# A helical minibinder on protein-disulfide isomerase

The surface this binder covered on protein-disulfide isomerase was mostly helical, with exposed nonpolar side chains set among charged ones. Beside it, the target's strands offered a small cluster of further charges. The binder, 81 residues long, reached this surface with three helices.

Target sequence: MTDAPLPRLEFWCDLQCPDCRTALDDVRALRAQYGDALTIELRHFPLEKNKHAYAAAEAAEEAFAQGQGWAYAEALLARCDELARTGQPVLTALAGELGLDAEEVEVALIDGRHMLVVDADQAEGKAIGITGTPTYVIAGQRLDGGKSQDGLRERIVAIIEAARAGQ

Starting binder: MDEEERFEIYLKIFDELEEEFEKVRKRLRKAKGKKERKRLKEELDEIRRIYLFVAKRIAKHDPDIFREIRRVLRRRRRKRR

This is the structural model for those sequences.
């Protein structure tokens, strides 16, 4: 039998940010290494400089509501340059490509149904000292990936394994 | 007031603001007149402003409690769809 639940990993992300696109390599590697034992949570931190990041967070929340939030977020980050260039059309087109209810994604962007959750994430991130993306939070530790992501996955693994050993 | 009492009060405030936001949003979705739609949009903006004000103050003064509230609210939202 497996040990007690692992600490959850928070991935604080701006969906227009190319550095967050790069960070998906580590997110995928961690998912592969730990499987269902590791919960990886997408947390919204849309940066003011990224004009379409807020709407992207809203669309991702609608994709989560439709059961495909991670698939949507990863696909959107893969196209973050296109998002930066063209804005909202990418958000609904991608939803359609993934088989989501794209009309409902468009409605969600108009009626603001997810604004409060995005706003609350941003307020929380600022309160715990997040100033850029990507930023990881795990076991009470904040790991800033905004300047360099070298060695971050290894540090996250070390934190997880230390938590296991203390059990 | 102890930590558990603050948690319950803050959670209730966020629950009530989110419920009111959802009620007004649903009315806006069904609204047919330009005047009614404008009034409902203004009401949503007001609720959002209050929500942000409360969230920022609680996050600053009680960050650990706020993080737990956020975990509860996010878990509830994911269960709905």
């Amino acid at each position: 039998m497996t040990d007690a639940p692992l600490p959850r990993l928070e991935f604080w992300c701006d969906l227009q940010c190319p550095d967050c696109r790069t960070a998906l390599d580590d997110v995928r590697a961690l998912r592969a290494q730990y499987g269902d034992a590791l919960t990886i949570e997408l947390r919204h931190f849309p940066l003011e400089k990224n004009k379409h990041a807020y709407a992207a967070a809203e669309a991702a929340e609608e994709a989560f509501a439709q059961g495909q939030g991670w698939a949507y977020a990863e696909a959107l980050l893969a196209r973050c340059d296109e998002l930066a260039r063209t804005g909202q059309p990418v958000l609904t087109a991608l939803a359609g490509e993934l088989g989501l209810d794209a009309e409902e994604v468009e409605v969600a962007l108009i009626d603001g149904r997810h604004m409060l959750v995005v706003d609350a994430d941003q307020a929380e991130g600022k309160a715990i000292g997040i100033t850029g993306t990507p930023t990881y939070v795990i076991a009470g530790q904040r790991l800033d990936g905004g300047k360099s992501q070298d060695g971050l996955r290894e540090r996250i693994v070390a934190i997880i394994e230390a938590a296991r050993a203390g059990q | 007031m102890d930590e558990e009492e603050r948690f319950e009060i803050y959670l209730k405030i966020f629950d009530e603001l989110e419920e009111e936001f959802e009620k007004v949003r649903k009315r806006l979705r069904k609204a047919k007149g330009k005047k009614e739609r404008k009034r409902l949009k203004e009401e949503l903006d007001e609720i959002r402003r209050i929500y942000l004000f409360v969230a920022k103050r609680i996050a600053k003064h009680d960050p650990d409690i706020f993080r737990e509230i956020r975990r509860v609210l996010r878990r509830r939202r994911r269960k709905r769809r």

All structures and outcomes here were computed, so stronger and weaker refer to predictions and never to measured affinity.

At the outset, the binder's first helix lay by target Asp111, Arg113 and Leu116. Its second crossed target Met115, Leu116 and Asp119, while its third presented arginines to target Glu10, Glu41, Asp121 and Glu124. A script chose the swaps, applying each set to the working design, meaning the best one so far, and each variant was compared with that design.

## The charged patches at either side

The first variant, p.Arg74Gln, weakened the modelled interaction. On the binder's third helix, Arg74 had formed salt bridges with target Glu41 and Asp121, hydrogen-bonded to the backbone of Leu42 and rested against Arg43. Shorter and uncharged, glutamine held no lasting contact. Binder Arg70 picked up the bridge to Glu41, but that apparently did not make up the loss.

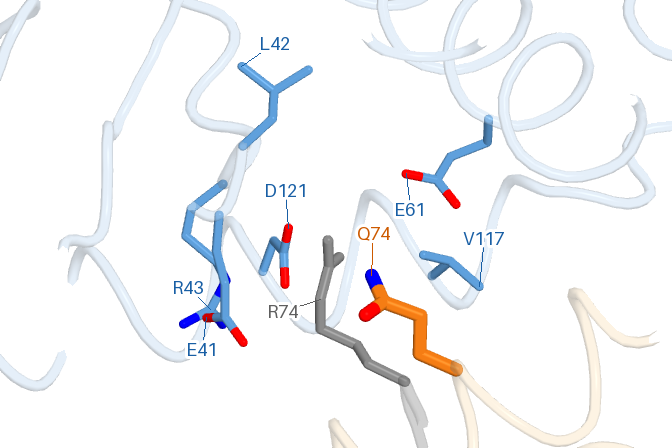
The p.Arg74Gln swap near target Glu41, Arg43 and Asp121, with the old side chain gray, the new one orange and target residues blue. In every panel, a dashed line is a polar contact in that particular model; the text goes by what most predictions agree on, which may be fewer bonds.

With p.Arg25His and p.Arg29Val together on the first helix, the modelled interaction became much weaker. Both binder arginines had made salt bridges to target Asp111, despite the positive Arg113 nearby. His25 touched Asp111 and Gly112 and hydrogen-bonded to the Asp111 backbone, while Val29 only grazed that residue. Losing both bridges was a plausible cause, though neither swap was tested alone.

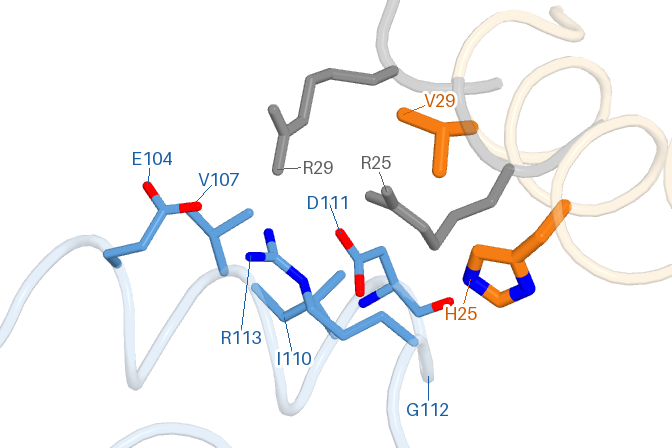
The p.Arg25His and p.Arg29Val swaps beside target Asp111, Gly112 and Arg113.

The p.Arg70Ile swap also weakened the modelled interaction sharply. From the third helix, binder Arg70 had bridged target Asp121 and Glu124, hydrogen-bonded to the backbone of Val117 and leaned on Ala120. Isoleucine kept only the Ala120 contact, suggesting that this acidic patch needed arginine's charged tip more than a nonpolar surface.

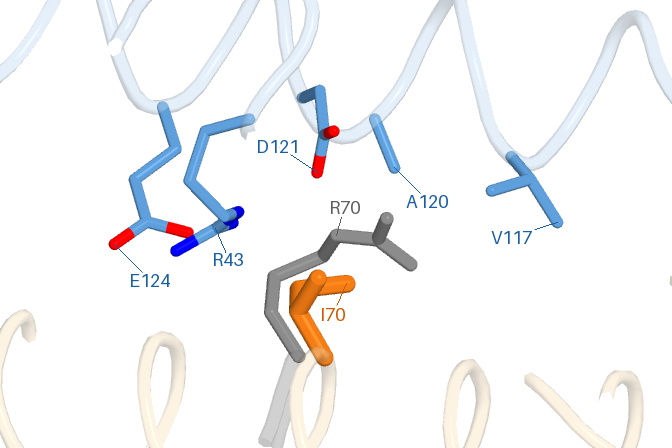
The p.Arg70Ile swap with target Val117, Ala120, Asp121 and Glu124.

## The central helix and its flanks

Pairing p.Glu18Asp on the first helix with p.Tyr51Met on the second gave a weaker modelled interaction. Binder residue 18 just brushed target Leu116 in either form, and Met51 lay against Leu116 as the tyrosine had. However, the binder settled in a different position, and its Arg74 lost the bridge to target Glu41. A flexible methionine may have seated the helix less well than a flat ring, but the local contacts did not settle the matter.

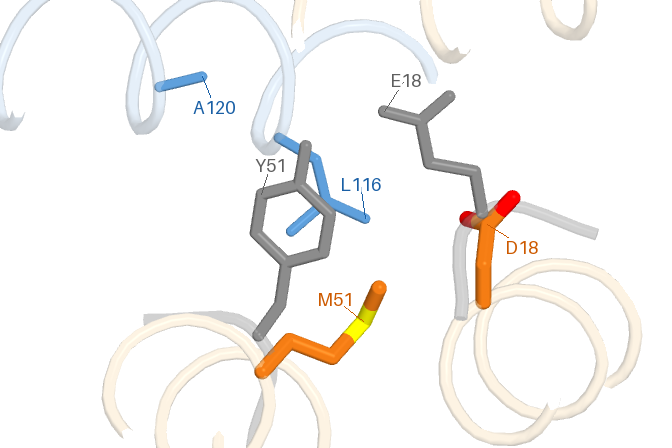
The p.Glu18Asp and p.Tyr51Met swaps, with target Leu116 and Ala120.

Next came p.Arg29Trp with p.Arg74Asp, which left the modelled interaction about the same. Binder Trp29 traded the salt bridge to target Asp111 for packing against Val107 and Asp111. Binder Asp74 gave up the arginine's contacts and put a negative charge near target Glu41. The broad indole ring may have offset a cost at position 74, but the pair could not establish that. The working design stayed unchanged.

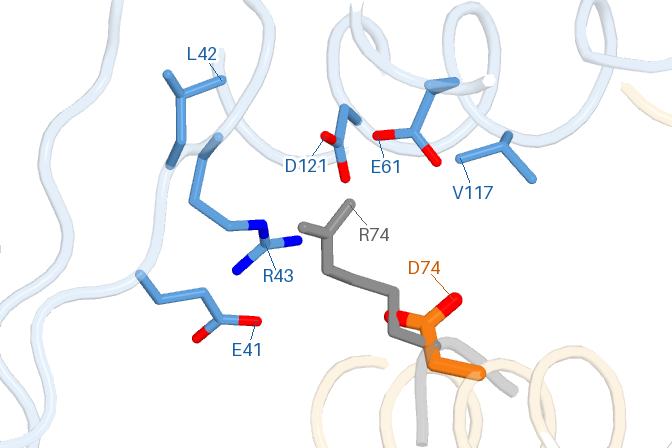
The p.Arg74Asp swap with target Glu41, Arg43 and Asp121.

The modelled interaction fell steeply with p.Arg48Val and p.Leu52Met, both on the second helix. Binder Arg48 had hydrogen-bonded to target Tyr54, bridged Asp119 and laid its long stem across Met115 and Leu116. Valine reached only Leu116. Binder Met52 kept leucine's contact with target Asp119 and added Ala120, so the lost arginine contacts seemed the likelier cause, although the swaps were not separated.

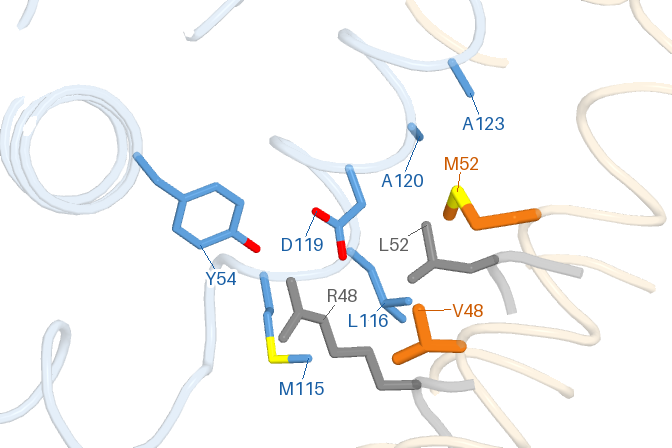
The p.Arg48Val and p.Leu52Met swaps among target Tyr54, Met115, Leu116 and Asp119.

## The third helix against the target's acids

Reversing a charge with p.Arg70Asp made the modelled interaction far weaker. Binder Asp70 did form a salt bridge with target Arg43, but it now sat near Asp121 and Glu124, the acids that arginine had paired with. Together with the isoleucine result, this suggested that the site favored a positive side chain despite its basic neighbor.

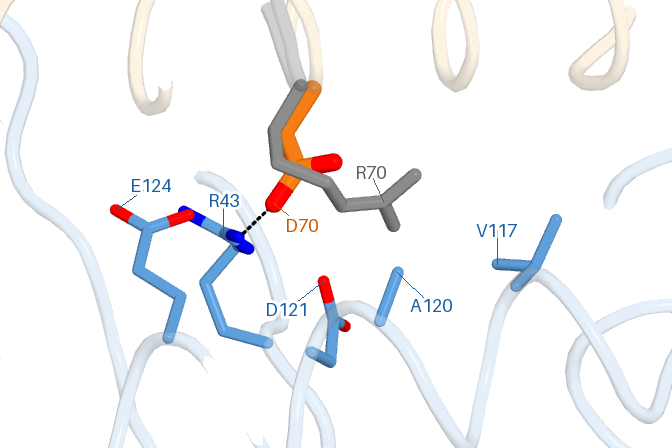
The p.Arg70Asp swap near target Arg43, Asp121 and Glu124.

A variant carrying p.Arg74Ile and p.Arg78Phe weakened the modelled interaction. Binder Ile74 found no stable partner in place of target Glu41 and Asp121. Binder residue 78, which had only skimmed target Leu42 and Phe64, now set a ring against Ala65, and the binder shifted on the surface. The new nonpolar contact may have been a poor trade for the salt bridges, though the effects could not be disentangled.

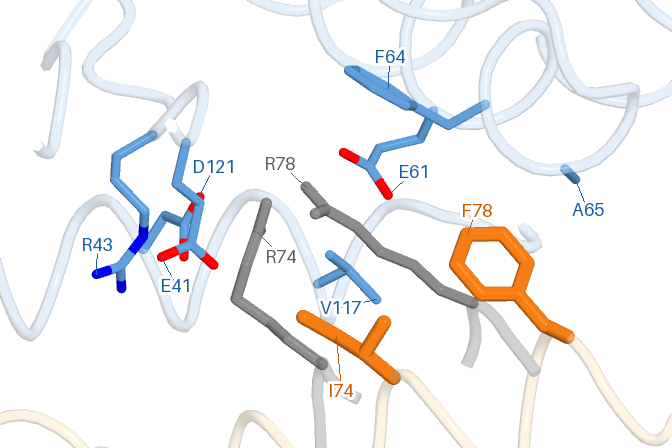
The p.Arg74Ile and p.Arg78Phe swaps with target Glu41, Phe64, Ala65 and Asp121.

## The rim by Lys126 and the patch around Leu116

On the second helix, p.Lys56Glu strengthened the modelled interaction. Binder Lys56 had made only glancing contact with target Ala123, and glutamate was similarly loose against Ala123, Lys126 and Ala127. A negative charge near Lys126 could have been more favorable than a positive one, although no salt bridge appeared and the direct contacts explained little.

This variant became the working design. In it, binder Glu18 leaned on target Leu116 and Phe21 reached Met115. Binder Arg70 now bridged target Glu41 and Asp121, while Arg74 paired with Glu61.

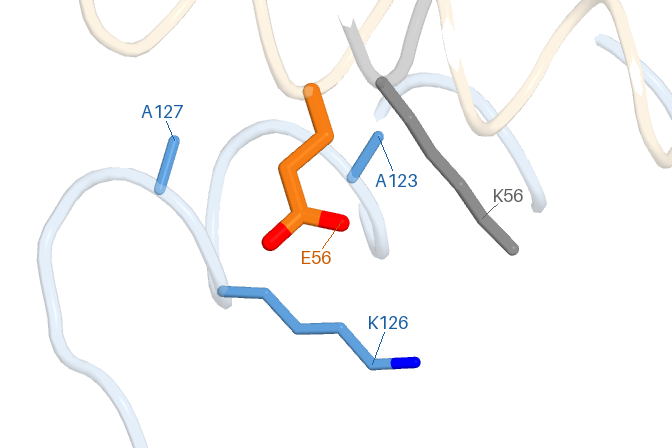
The p.Lys56Glu swap beside target Ala123, Lys126 and Ala127.

Adding a hydroxyl on the first helix with p.Phe21Tyr left the modelled interaction much weaker. Binder Phe21 had rested on target Met115 and Leu116. Tyrosine kept Leu116 and hydrogen-bonded to the backbone of Gly112, but lost Met115. Accommodating the longer, polar-tipped ring may have disturbed the fit by more than the hydrogen bond repaid.

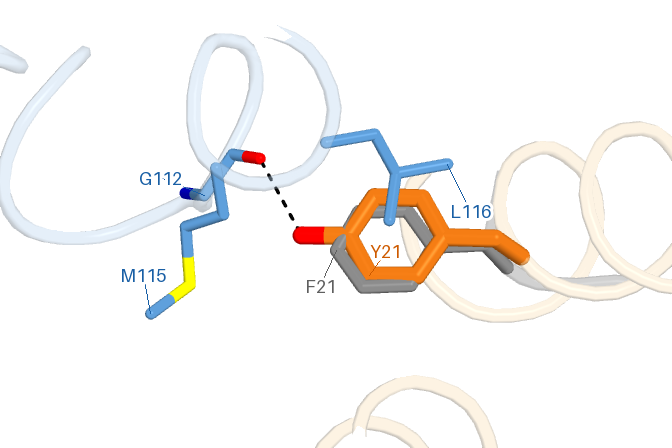
The p.Phe21Tyr swap with target Gly112, Met115 and Leu116.

When p.Phe21Tyr was combined with p.Arg70Leu, the modelled interaction again weakened greatly. Binder Tyr21 made the same trade as before. Binder Leu70 touched target Ala120 but could not replace the bridges to Glu41 and Asp121. Since the tyrosine alone had caused a large drop, the leucine's share remained unknown.

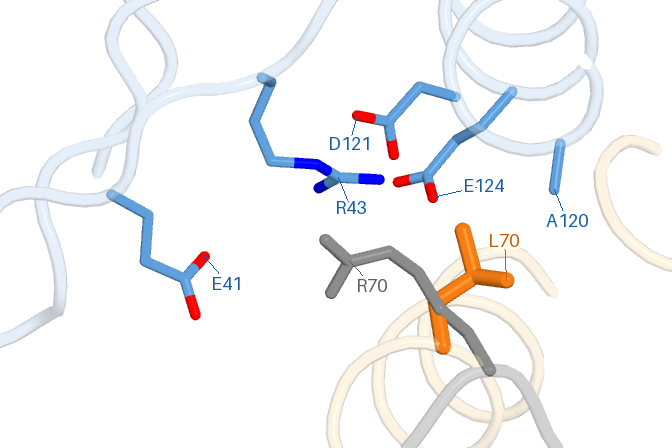
The p.Arg70Leu swap with target Glu41, Arg43, Ala120 and Asp121.

Removing a hydroxyl with p.Tyr51Phe made little difference to the modelled interaction. Both binder rings nestled against target Leu116, Asp119 and Ala120, which implied that the ring did the useful work. The working design kept its tyrosine.

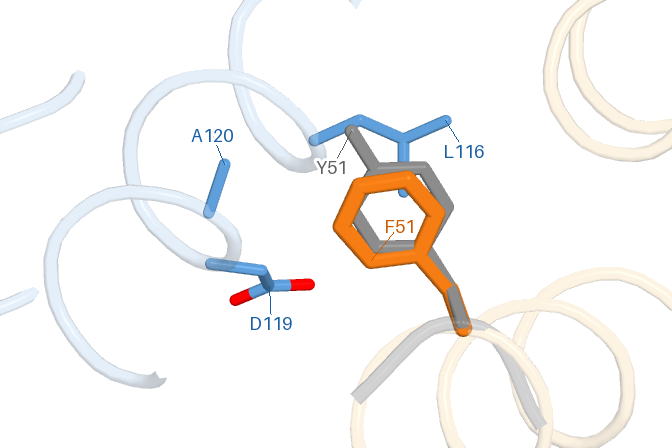
The p.Tyr51Phe swap against target Leu116, Asp119 and Ala120.

At the same position, p.Tyr51Arg produced a far weaker modelled interaction. The arginine retained target Leu116 and formed a salt bridge with Asp119, but lost Ala120. The binder also moved, separating its Phe21 from target Leu116 and breaking the hydrogen bond between its Arg48 and target Tyr54. As with methionine, a flexible chain seemed a poor substitute for the ring.

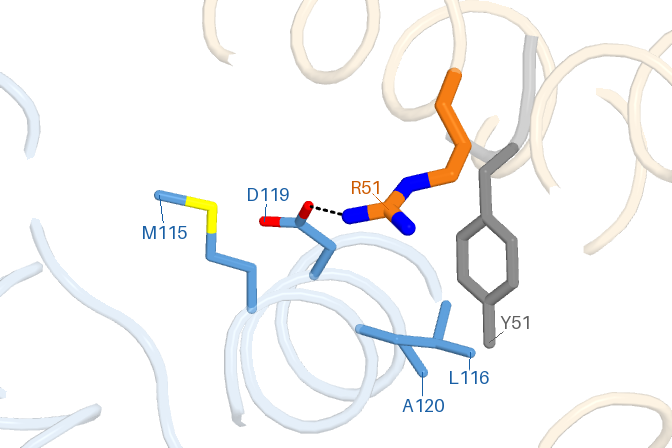
The p.Tyr51Arg swap with target Met115, Leu116, Asp119 and Ala120.

## The backbone by Asp111 and the strand edge

The modelled interaction grew stronger with p.Leu44Gln and p.Leu52Val on the second helix. Binder Leu44 had lacked a consistent partner, whereas glutamine's amide hydrogen-bonded to the backbone of target Asp111. The smaller Val52 kept leucine's contact with target Asp119. Elsewhere, binder Phe21, Leu28 and Glu56 settled against target Gly112, Asp111 and Ala123, respectively. The new hydrogen bond, a closer fit or both may have helped. Both swaps joined Glu56 in the working design.

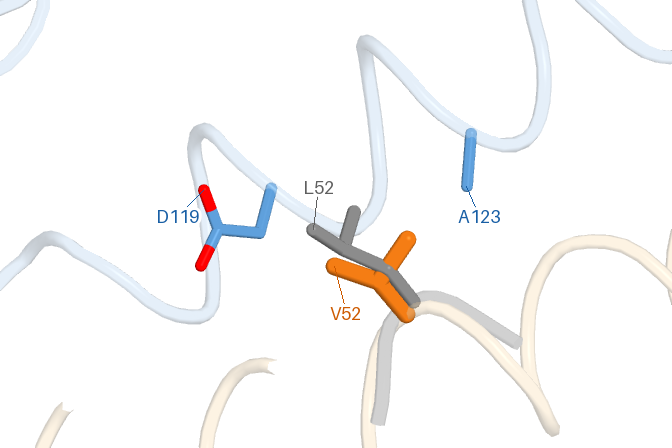
The p.Leu52Val swap near target Asp119 and Ala123.

Tried on this background, p.Phe21Tyr weakened the modelled interaction by a wide margin. The binder's tyrosine again hydrogen-bonded to the backbone of target Gly112, staying against Gly112 and Leu116 while losing Met115. The repeat supported the idea that the hydroxyl fitted poorly here.

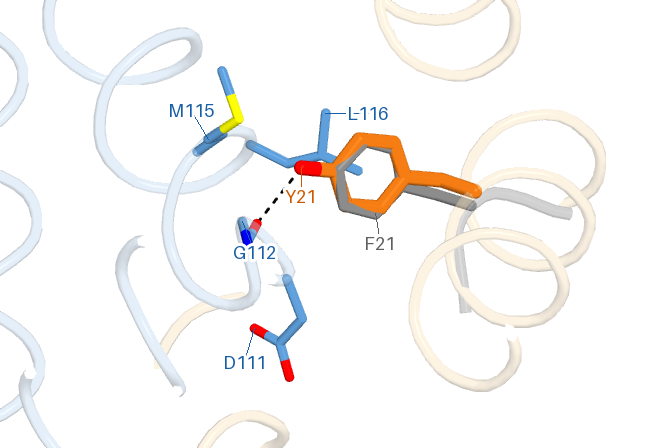
The p.Phe21Tyr swap with target Asp111, Gly112, Met115 and Leu116.

With p.Arg67Asn and p.Arg74Val on the third helix, the modelled interaction held roughly steady. Binder Arg67 had bridged target Glu10 and Glu124 while lying near the positive Arg43, and asparagine kept a hydrogen bond to Glu124. Binder Val74 exchanged the Glu61 bridge for contact with target Val117. These replacements and the relief of repulsion may have balanced the lost bridges. Neither swap was carried forward.

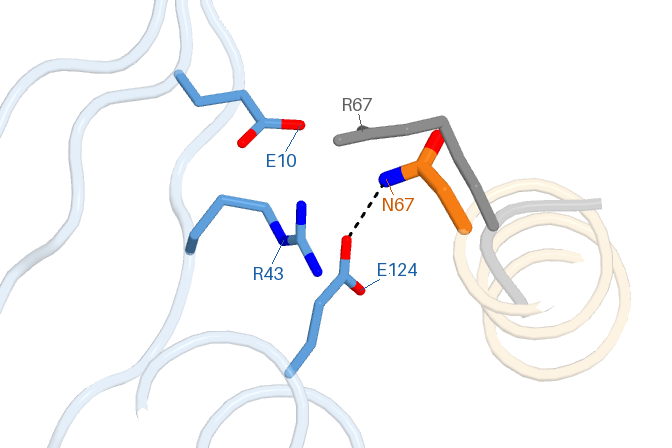
The p.Arg67Asn swap with target Glu10, Arg43 and Glu124.

Shrinking a side chain with p.Phe21Ser left the modelled interaction essentially unchanged. Binder Ser21 gave up the ring's contacts with target Gly112 and Met115 and scarcely reached Leu116. Binder Gln44 gained contact with target Met115, perhaps compensating. The ring thus looked dispensable on this background, so tyrosine's penalty probably came from its added hydroxyl rather than from lost packing alone. Phe21 stayed in the working design.

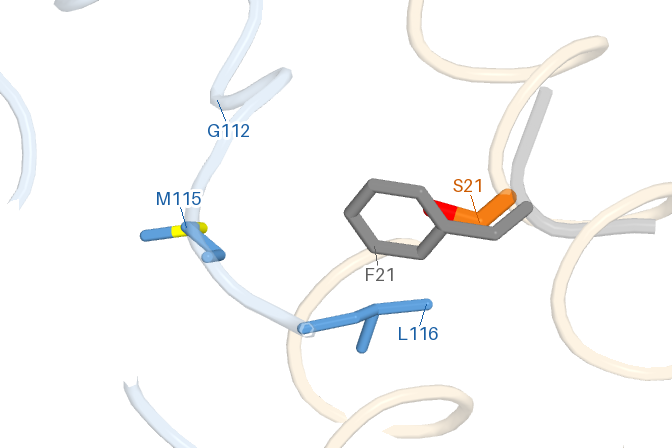
The p.Phe21Ser swap with target Gly112, Met115 and Leu116.

## The whole interface

The best design carried p.Leu44Gln, p.Leu52Val and p.Lys56Glu, all on the second helix. Its modelled interaction was far stronger than that of the starting binder, and its interface was predicted with confidence.

Final binder: MDEEERFEIYLKIFDELEEEFEKVRKRLRKAKGKKERKRLKEEQDEIRRIYVFVAERIAKHDPDIFREIRRVLRRRRRKRR

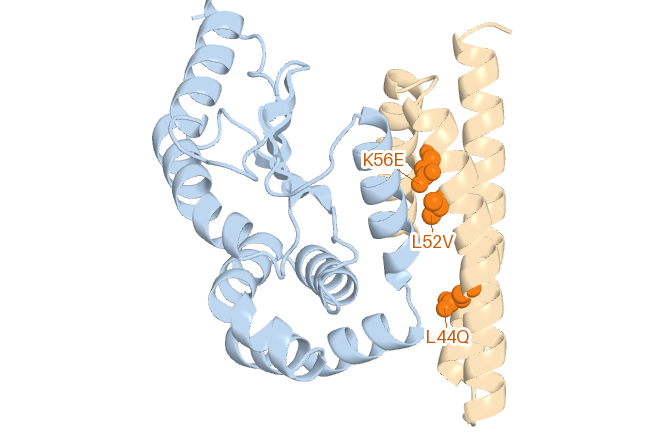
The final complex, with the target pale blue, the binder pale orange and side chains that differ from the start shown as orange spheres.

The predictions favored an aromatic ring at binder position 51, tyrosine or phenylalanine, over target Leu116, with long positive side chains around it. Binder Arg70, facing target Asp121 and neighboring acids, had the clearest support. Paired swaps also argued for keeping Arg48 by target Tyr54 and Asp119, and at least one of Arg25 and Arg29 by target Asp111.

They also favored glutamate at binder position 56, near target Lys126, and the combination of a hydrogen-bonding Gln44 with a compact Val52. Binder positions 67 and 74 tolerated smaller residues together, although glutamine alone at 74 had weakened the starting design's modelled interaction. Position 21 accepted phenylalanine or serine.

The choices to avoid, by these predictions, were tyrosine at binder position 21, arginine at 51, and a nonpolar or acidic residue at 70. Several of those made a new hydrogen bond or salt bridge, yet the modelled interaction favored designs that preserved the surrounding fit and charge pairing.